The starting design was a nanobody of 116 residues, set against the nitrogen fixation protein NifS from Enterobacterales. Nothing was assayed: all structures and effects on binding were predicted by a model.

Target sequence: MSVKKVVLIVKPSPTLGRLVPHGTGGGLFGWYRSGDYLLRLNNRLAAEGIDWQAELDTTESDIEKLIAQNVTLLVCVPGLRFQFYHAEFDKSHIVYLTTMEYAYGDVMPVIRKIREIINKFEA

Starting nanobody: QLQLVESGGGLVQAGGSMRLSCAASGTISDYIVGWHRQAPGKQRELVAKIDDGRIKYDDSVKGRFTISRDNTKNTVYLQMNSLKVEDTAVYYCAALPLNLLSRKYWGQGTQVTVSS

Predicted complex (target, then binder):
């Protein structure tokens, strides 16, 4: 069984057909805090018994590559927008962190989203 | 577009056994899969699910029902033993991919009727 992936997005999306504001929240703030956020998130996932793993995006915010990698959930650092032009893309699988949530390492928005995704089956 | 086709339903006497099958038109190894049921006049409810290696049963069927899957055949099974009249319902197979293209898929359902 493959481990379900959560991917932290720290760069503006290069998605076709949108204008990306230059110098948004994915800059040095996003980079410096990403390791701490991922550590806290993975520790909390383990504590909750959730067999998913969070990792840093290596696709440079390429939605087609993220879909091809079978990613389960995207977590965007503050100030990013992720454009979605794939007709079947499920936008409920994205968490946009607030500045305070990211700065203070609050992983609960992600945990709640994961629980919502898993519980979709029961509804 | 994933398609799910249930089979194995029908009429059975209380205390009897029945096995439901759900054939998927594609690979479901990374999906949450399982069964719901809807009794007359009631809301659809979870019966059993498999999420990776984790199985969950509704309390009303624990010990009597067994869910399993065969990923090489893309098929999900529900073995129902010690059937009770209250198990009478339409049983639906369901599958939920855990990816960015997620949507829940349903079969058309198969009737299970348990007579006293």
């Amino acid at each position: 069984m493959s481990v379900k992936k959560v991917v932290l997005i720290v760069k503006p999306s290069p998605t076709l057909g949108r204008l990306v504001p230059h110098g948004t929240g994915g800059g040095l703030f996003g980079w410096y805090r990403s390791g701490d956020y991922l550590l806290r998130l993975n520790n909390r996932l383990a504590a909750e018994g959730i067999d998913w793993q969070a990792e840093l995006d290596t696709t440079e915010s390429d939605i087609e590559k993220l879909i091809a990698q079978n990613v389960t959930l995207l977590v965007c650092v503050p100030g990013l927008r992720f454009q979605f032009y794939h007709a079947e893309f499920d936008k409920s699988h994205i968490v946009y962190l607030t500045t305070m949530e990211y700065a203070y390492g609050d992983v609960m928005p992600v945990i709640r989203k994961i629980r919502e995704i898993i519980n979709k089956f029961e509804a | 577009q994933l398609q799910l086709v249930e089979s194995g339903g029908g009429l059975v006497q209380a205390g009897g056994s029945m096995r439901l099958s759900c054939a998927a038109s594609g690979t479901i190894s990374d999906y949450i899969v399982g069964w719901h049921r809807q009794a007359p006049g009631k809301q659809r409810e979870l019966v059993a699910k498999i999420d990776d290696g984790r199985i969950k049963y509704d309390d009303s069927v624990k010990g009597r029902f067994t869910i399993s899957r065969d990923n090489t055949k893309n098929t999900v099974y529900l073995q129902m033993n010690s059937l009770k009249v209250e198990d009478t319902a339409v049983y639906y197979c369901a599958a939920l991919p855990l990816n960015l293209l997620s949507r829940k898929y349903w079969g058309q359902g198969t009737q299970v009727t348990v007579s006293s």

Residues are numbered sequentially along each chain, without an antibody numbering scheme. The nanobody sat on two main patches. At the target's last helix, it surrounded Phe121 with its own Ile32, His36, Leu46, Ala94, Leu96 and Lys104, while its Lys49 and Lys56 formed salt bridges with target Glu122. At the other patch, Leu100 of the third binding loop, CDR3, lay in a hydrophobic pocket lined by target Leu66, Ile67, Val71, Leu73, Leu74 and Phe89. Each round was compared with the baseline, the best design up to that point.

## Round 1: Position 99

Aspartate in place of Asn99, in CDR3, was predicted to be beneficial and entered the baseline. The asparagine had made hydrogen bonds to target Asn70 and, through its backbone, His93. The aspartate held no steady contact, and binder Asp30 lost its bond to target Ser2, so the contacts did not explain the gain.

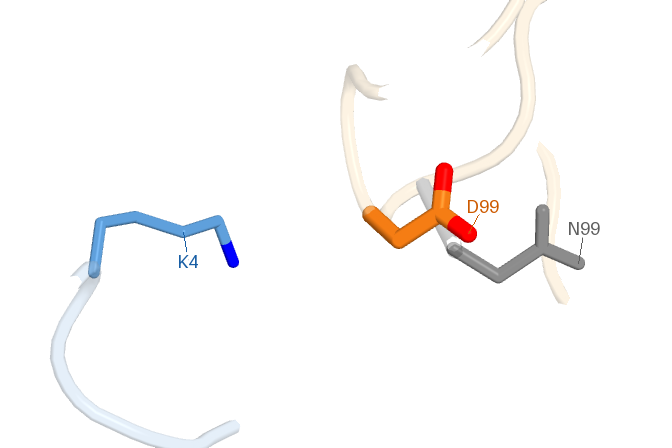
Aspartate (orange) in place of Asn99 (gray) near target Lys4 (blue), with the old binder laid onto the new pose. The close-ups each come from a single predicted structure, whose polar contacts are dashed; the text goes by what most predictions agree on, which may be fewer bonds.

## Round 2: Positions 33, 56, 95 and 101

Phenylalanine in place of Val33, histidine in place of Lys56, tyrosine in place of Ala95 and tryptophan in place of Leu101 brought a large predicted loss. No reliable pose emerged. Bulky rings may have crowded target Phe121, which Val33 and Ala95 had grazed, and histidine would poorly replace the lysine's salt bridge to target Glu122.

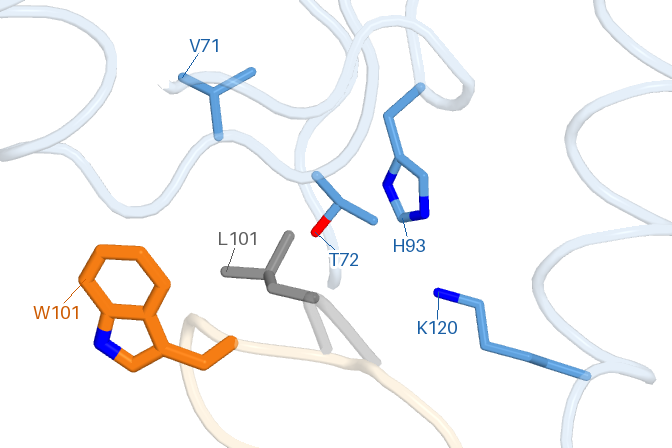
Tryptophan in place of Leu101, overlaid on the earlier pose beside target Val71, Thr72, His93 and Lys120.

## Round 3: Positions 52 and 97

With glycine in place of Asp52 in CDR2 and lysine in place of Pro97 in CDR3, the design scored far above the baseline and replaced it. Neither old residue had a steady contact, and of the new pair only Lys97 brushed the target, at Asn70. Elsewhere, binder Asp51 gained a salt bridge to target Lys4, while binder Leu98 and Asp99 settled against target Ile117 and Asn70, respectively. Freer backbones or a more positive charge may have helped the loops seat.

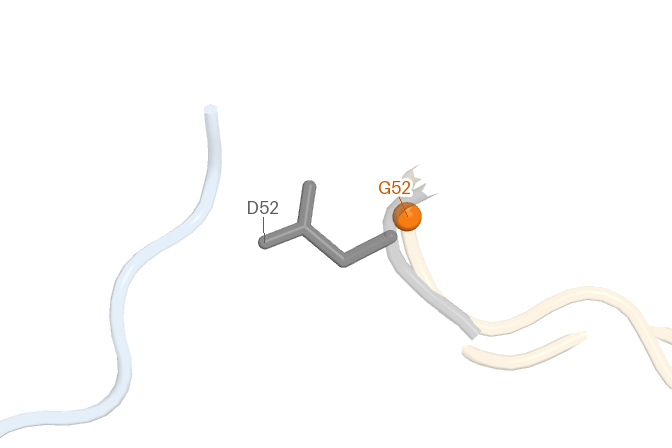
Glycine in place of Asp52, with the old binder laid onto the new pose and no target residue near enough to draw.

## Round 4: Positions 33, 99, 102 and 104

Tryptophan in place of Val33, serine in place of Asp99, glycine in place of Ser102 and arginine in place of Lys104 were together predicted to be highly damaging. Glycine lacked the hydroxyl with which Ser102 had bonded to target His93 and Lys120, and position 99 lost touch with target Asn70. These losses were plausible causes, though no change was tested alone.

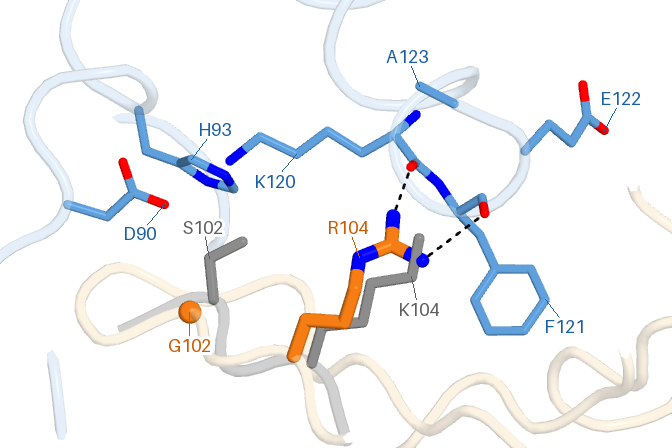
Arginine in place of Lys104 and glycine in place of Ser102, with target Asp90, His93, Lys120 and Phe121.

## Round 5: Position 100

Phenylalanine in place of Leu100 made the nanobody less likely to bind, by the model. The ring still met target Ile67 and Phe89 but lost Leu66, Leu73, Leu74 and the backbone hydrogen bond with Val71. The pocket apparently suited a branched aliphatic side chain better than a flat ring.

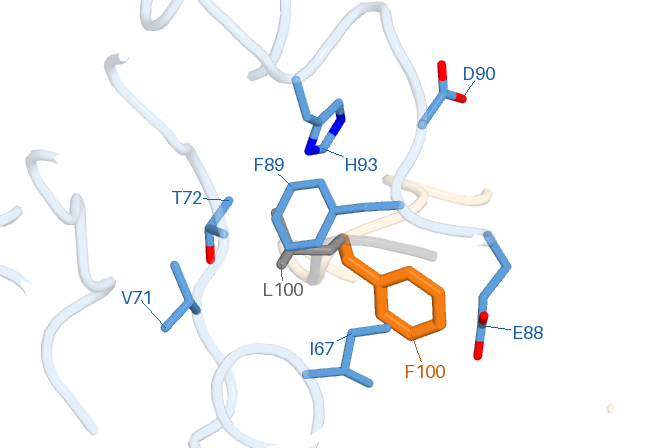
Phenylalanine in place of Leu100, among target Ile67, Val71, Glu88, Phe89 and Asp90.

## Round 6: Position 54

Lysine in place of Arg54, in CDR2, was predicted to be neutral and was not kept. The arginine had formed a salt bridge with the target's Asp51 and a hydrogen bond to its Gly49 backbone, whereas lysine only skimmed that aspartate. Those polar contacts seemed to contribute little.

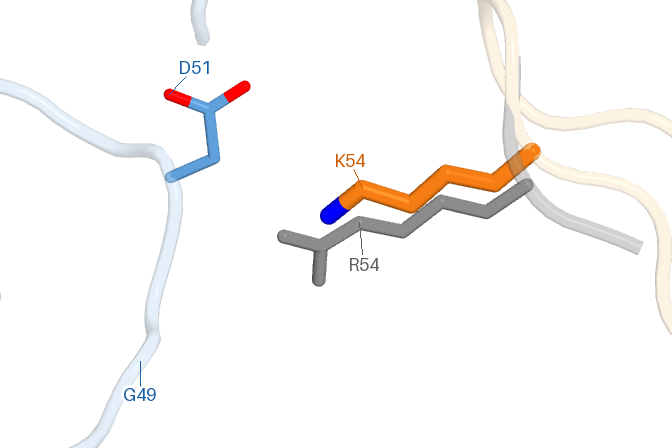
Lysine in place of Arg54, beside target Gly49 and Asp51.

## Round 7: Position 96

Lysine in place of Leu96, in CDR3, scored far below the baseline. Leucine had rested against target Lys120 and Phe121; lysine kept only Phe121. Binder Ser102 also lost its bond to target Lys120, and binder Arg103 its salt bridge to target Glu88. A positive charge was probably costly at a nonpolar contact beside another lysine.

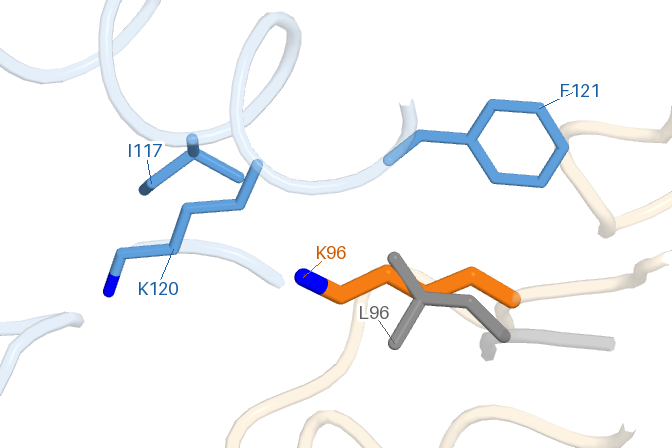
Lysine in place of Leu96, with target Ile117, Lys120 and Phe121.

## Round 8: Positions 32, 33, 53 and 104

Valine in place of Ile32, threonine in place of Val33, aspartate in place of Gly53 and arginine in place of Lys104 gave a predicted gain, and all were carried forward. Contacts at the first three positions were essentially unchanged. Arg104 bonded to the target backbone at Lys120 and Phe121, where lysine had reached Phe121 and Ala123. Binder Lys56 now leaned on target Glu122, and binder Ser102 added a hydrogen bond to target Asp90. The credit could not be divided among the changes.

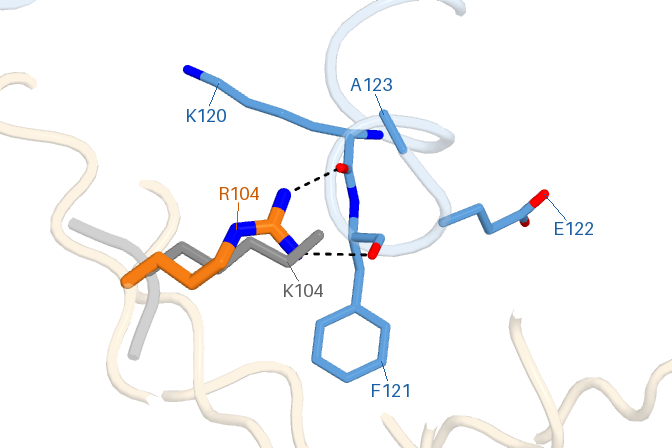
Arginine in place of Lys104, alongside target Lys120, Phe121, Glu122 and Ala123.

## Round 9: Position 100

Tyrosine in place of Leu100 was predicted to be strongly deleterious. Like phenylalanine, it lay against target Ile67, Glu88 and Phe89, abandoning the pocket's leucines and the backbone bond with Val71. The salt bridge to target Lys4 went too. Ring shape again seemed the obstacle, perhaps compounded by a hydroxyl that is costly to bury.

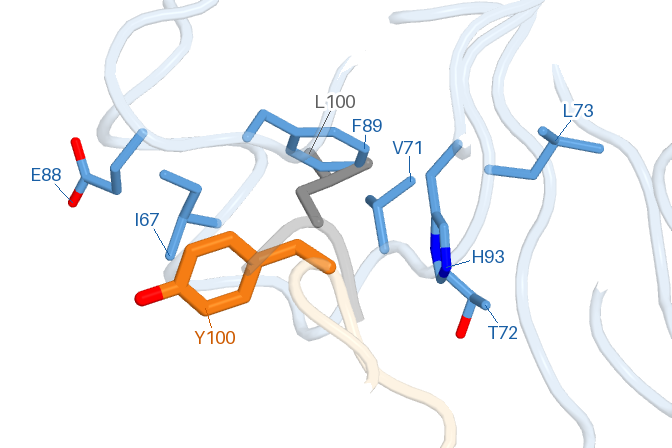
Tyrosine in place of Leu100, among target Ile67, Val71, Leu73, Glu88 and Phe89.

## Round 10: Positions 94 and 100

Leucine in place of Ala94 and methionine in place of Leu100 left the design much less likely to bind, by the model. Methionine preserved the backbone bonds but missed target Leu66 and Ile67. Leu94 still touched target Phe121, while binder Arg104 lost its hold on that residue. Incomplete filling of the pocket, crowding at the ring, or both could have been responsible.

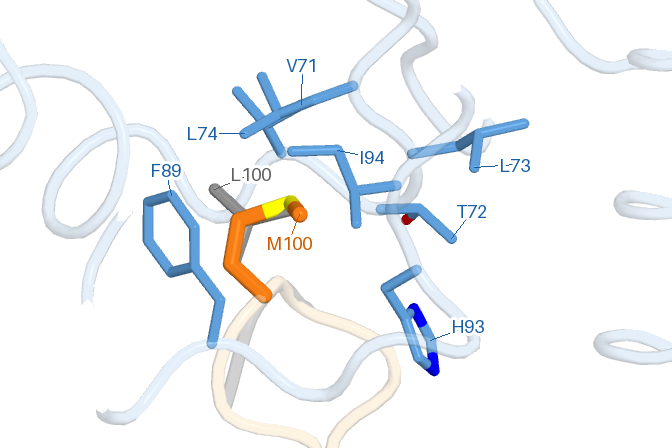
Methionine in place of Leu100, with target Val71, Leu73, Leu74, Phe89 and His93.

## Round 11: Position 54

Leucine in place of Arg54 scored about level with the baseline, which stood. The hydrogen bond to the backbone of target Gly49 disappeared and no lasting contact replaced it, again suggesting that this position carried little of the interface.

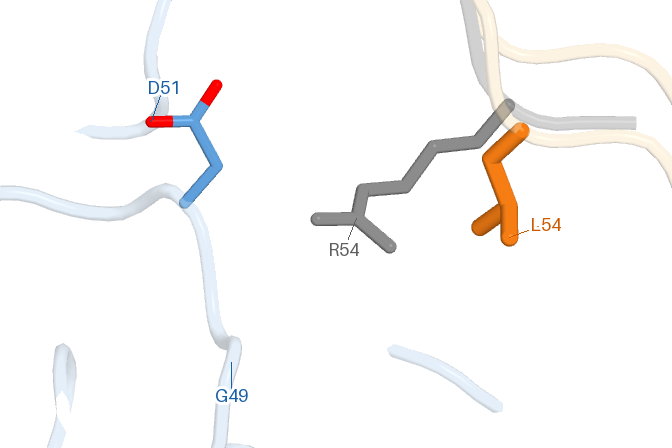
Leucine in place of Arg54, near target Gly49 and Asp51.

## Round 12: Positions 51 and 104

Asparagine in place of the binder's Asp51 and valine in place of Arg104 produced a large predicted loss. The model could not place the variant with confidence. Neutral asparagine could not have kept the salt bridge to target Lys4, nor valine the side-chain hydrogen bonds to the target's last helix, and either might have mattered.

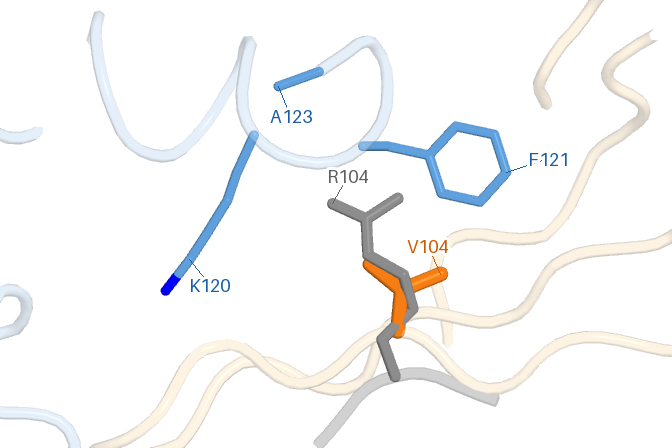
Valine in place of Arg104, overlaid on the earlier pose with target Lys120, Phe121 and Ala123.

## Round 13: Position 94

Valine in place of Ala94, at the start of CDR3, was predicted to be tolerated but was not adopted. Both side chains lay against target Phe121. Binder His36 gained contact with target Glu122 as binder Lys56 and Arg104 lost some packing, so the modest extra bulk appeared to redistribute contacts without net benefit.

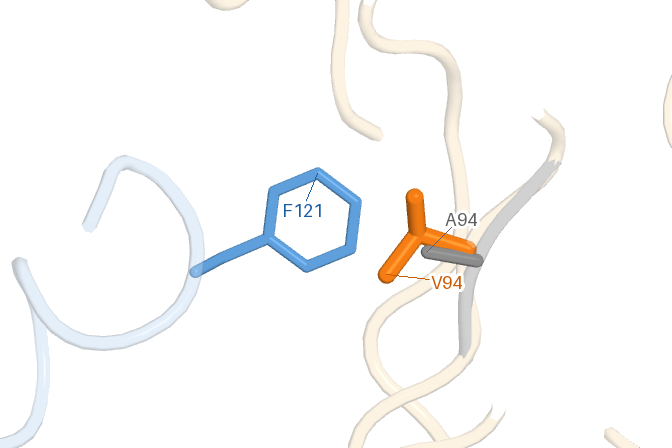
Valine in place of Ala94, next to target Phe121.

## Round 14: Positions 32 and 98

Leucine in place of Val32 and glutamate in place of Leu98 were predicted to be severely damaging. Position 32 stayed against target Phe121. Leu98, however, had nestled against target Lys4 and Ile117 with a backbone bond to Thr72, and glutamate made only glancing contacts. The salt bridge to target Lys4 also broke. Charge on a nonpolar contact was the likelier cause, although it was not isolated.

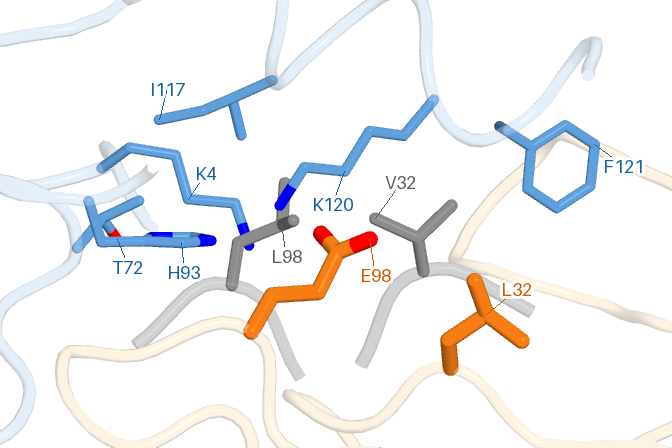
Glutamate in place of Leu98 and leucine in place of Val32, with target Lys4, Thr72, Ile117 and Phe121.

## Round 15: Position 95

Valine in place of Ala95, in CDR3, gave neither a predicted gain nor a loss, and alanine stayed. Each only grazed target Phe121, so the added methyl groups apparently found little to engage.

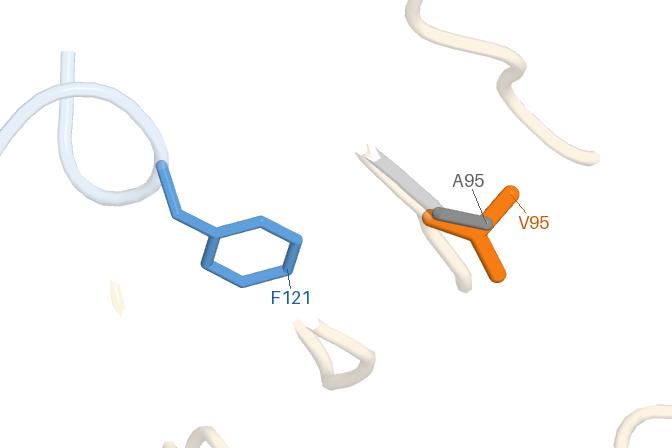
Valine in place of Ala95, near target Phe121.

## Round 16: Positions 51, 99, 100 and 102

A nanobody with asparagine in place of both Asp51 and Leu100, phenylalanine in place of Asp99 and methionine in place of Ser102 scored far below the baseline. Its pose was too uncertain to read. The changes removed the charge facing target Lys4, the pocket's hydrophobic occupant and the serine hydroxyl, any of which could have contributed.

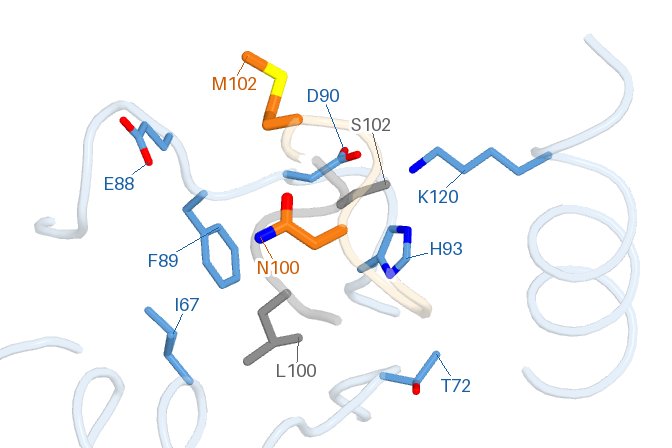
Asparagine in place of Leu100 and methionine in place of Ser102, overlaid on the earlier pose near target Ile67, Phe89, Asp90 and His93.

## Round 17: Positions 33, 49, 100 and 102

Serine in place of both Thr33 and Lys49, phenylalanine in place of Leu100 and alanine in place of Ser102 were predicted to be very deleterious. No dependable pose was found. Phenylalanine had already been unfavorable alone; removing the Lys49 salt bridge to target Glu122 and the hydrogen bonds of Ser102 probably added to the cost.

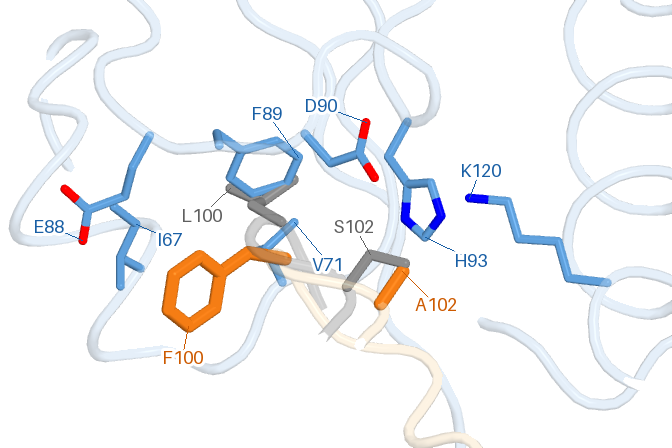
Phenylalanine in place of Leu100 and alanine in place of Ser102, with target Ile67, Phe89, Asp90, His93 and Lys120.

## The resulting design

The best design was the baseline set in round 8, which scored far above the start and had a confidently predicted interface. It carried Asp99 from round 1, Gly52 and Lys97 from round 3, and Val32, Thr33, Asp53 and Arg104 from round 8.

Final nanobody: QLQLVESGGGLVQAGGSMRLSCAASGTISDYVTGWHRQAPGKQRELVAKIDGDRIKYDDSVKGRFTISRDNTKNTVYLQMNSLKVEDTAVYYCAALKLDLLSRRYWGQGTQVTVSS

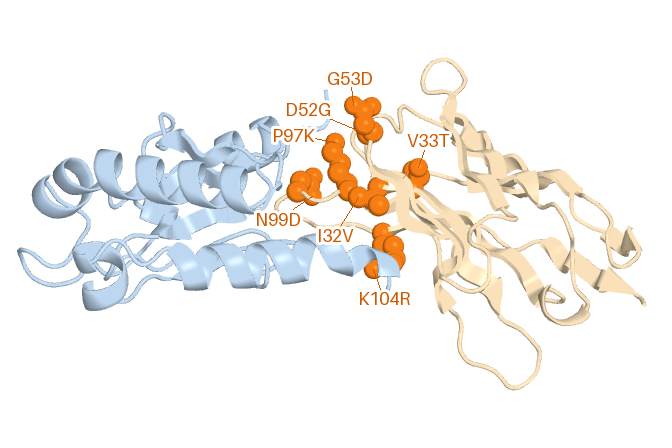
The whole final complex, with the target pale blue, the binder pale orange and the side chains that differ from the start as orange spheres.

## What the predictions favored

The predictions favored leucine at binder position 100, filling the hydrophobic pocket while its backbone paired with target Val71 and Asp90. Around target Phe121 they favored nonpolar Leu96 and a small residue, alanine or valine, at 94, with framework His36 and Leu46 completing the enclosure. Binder Leu98 probably also needed to remain nonpolar.

The best design surrounded these contacts with polar ones, whose value was inferred only from combined changes. Binder Lys49 and Lys56 faced target Glu122, binder Asp51 faced target Lys4, and the Ser102 hydroxyl lay among target Asp90, His93 and Lys120. A long basic side chain at binder position 104 reached the backbone of the target's last helix. Binder position 54 accepted lysine or leucine, and 95 accepted valine.

By the model, the things to avoid were aromatic rings at 100, a positive charge at 96, and probably a negative charge at 98 or the removal of several polar anchors at once. Every predicted gain left the leucines at 96, 98 and 100 in place and changed other loop residues.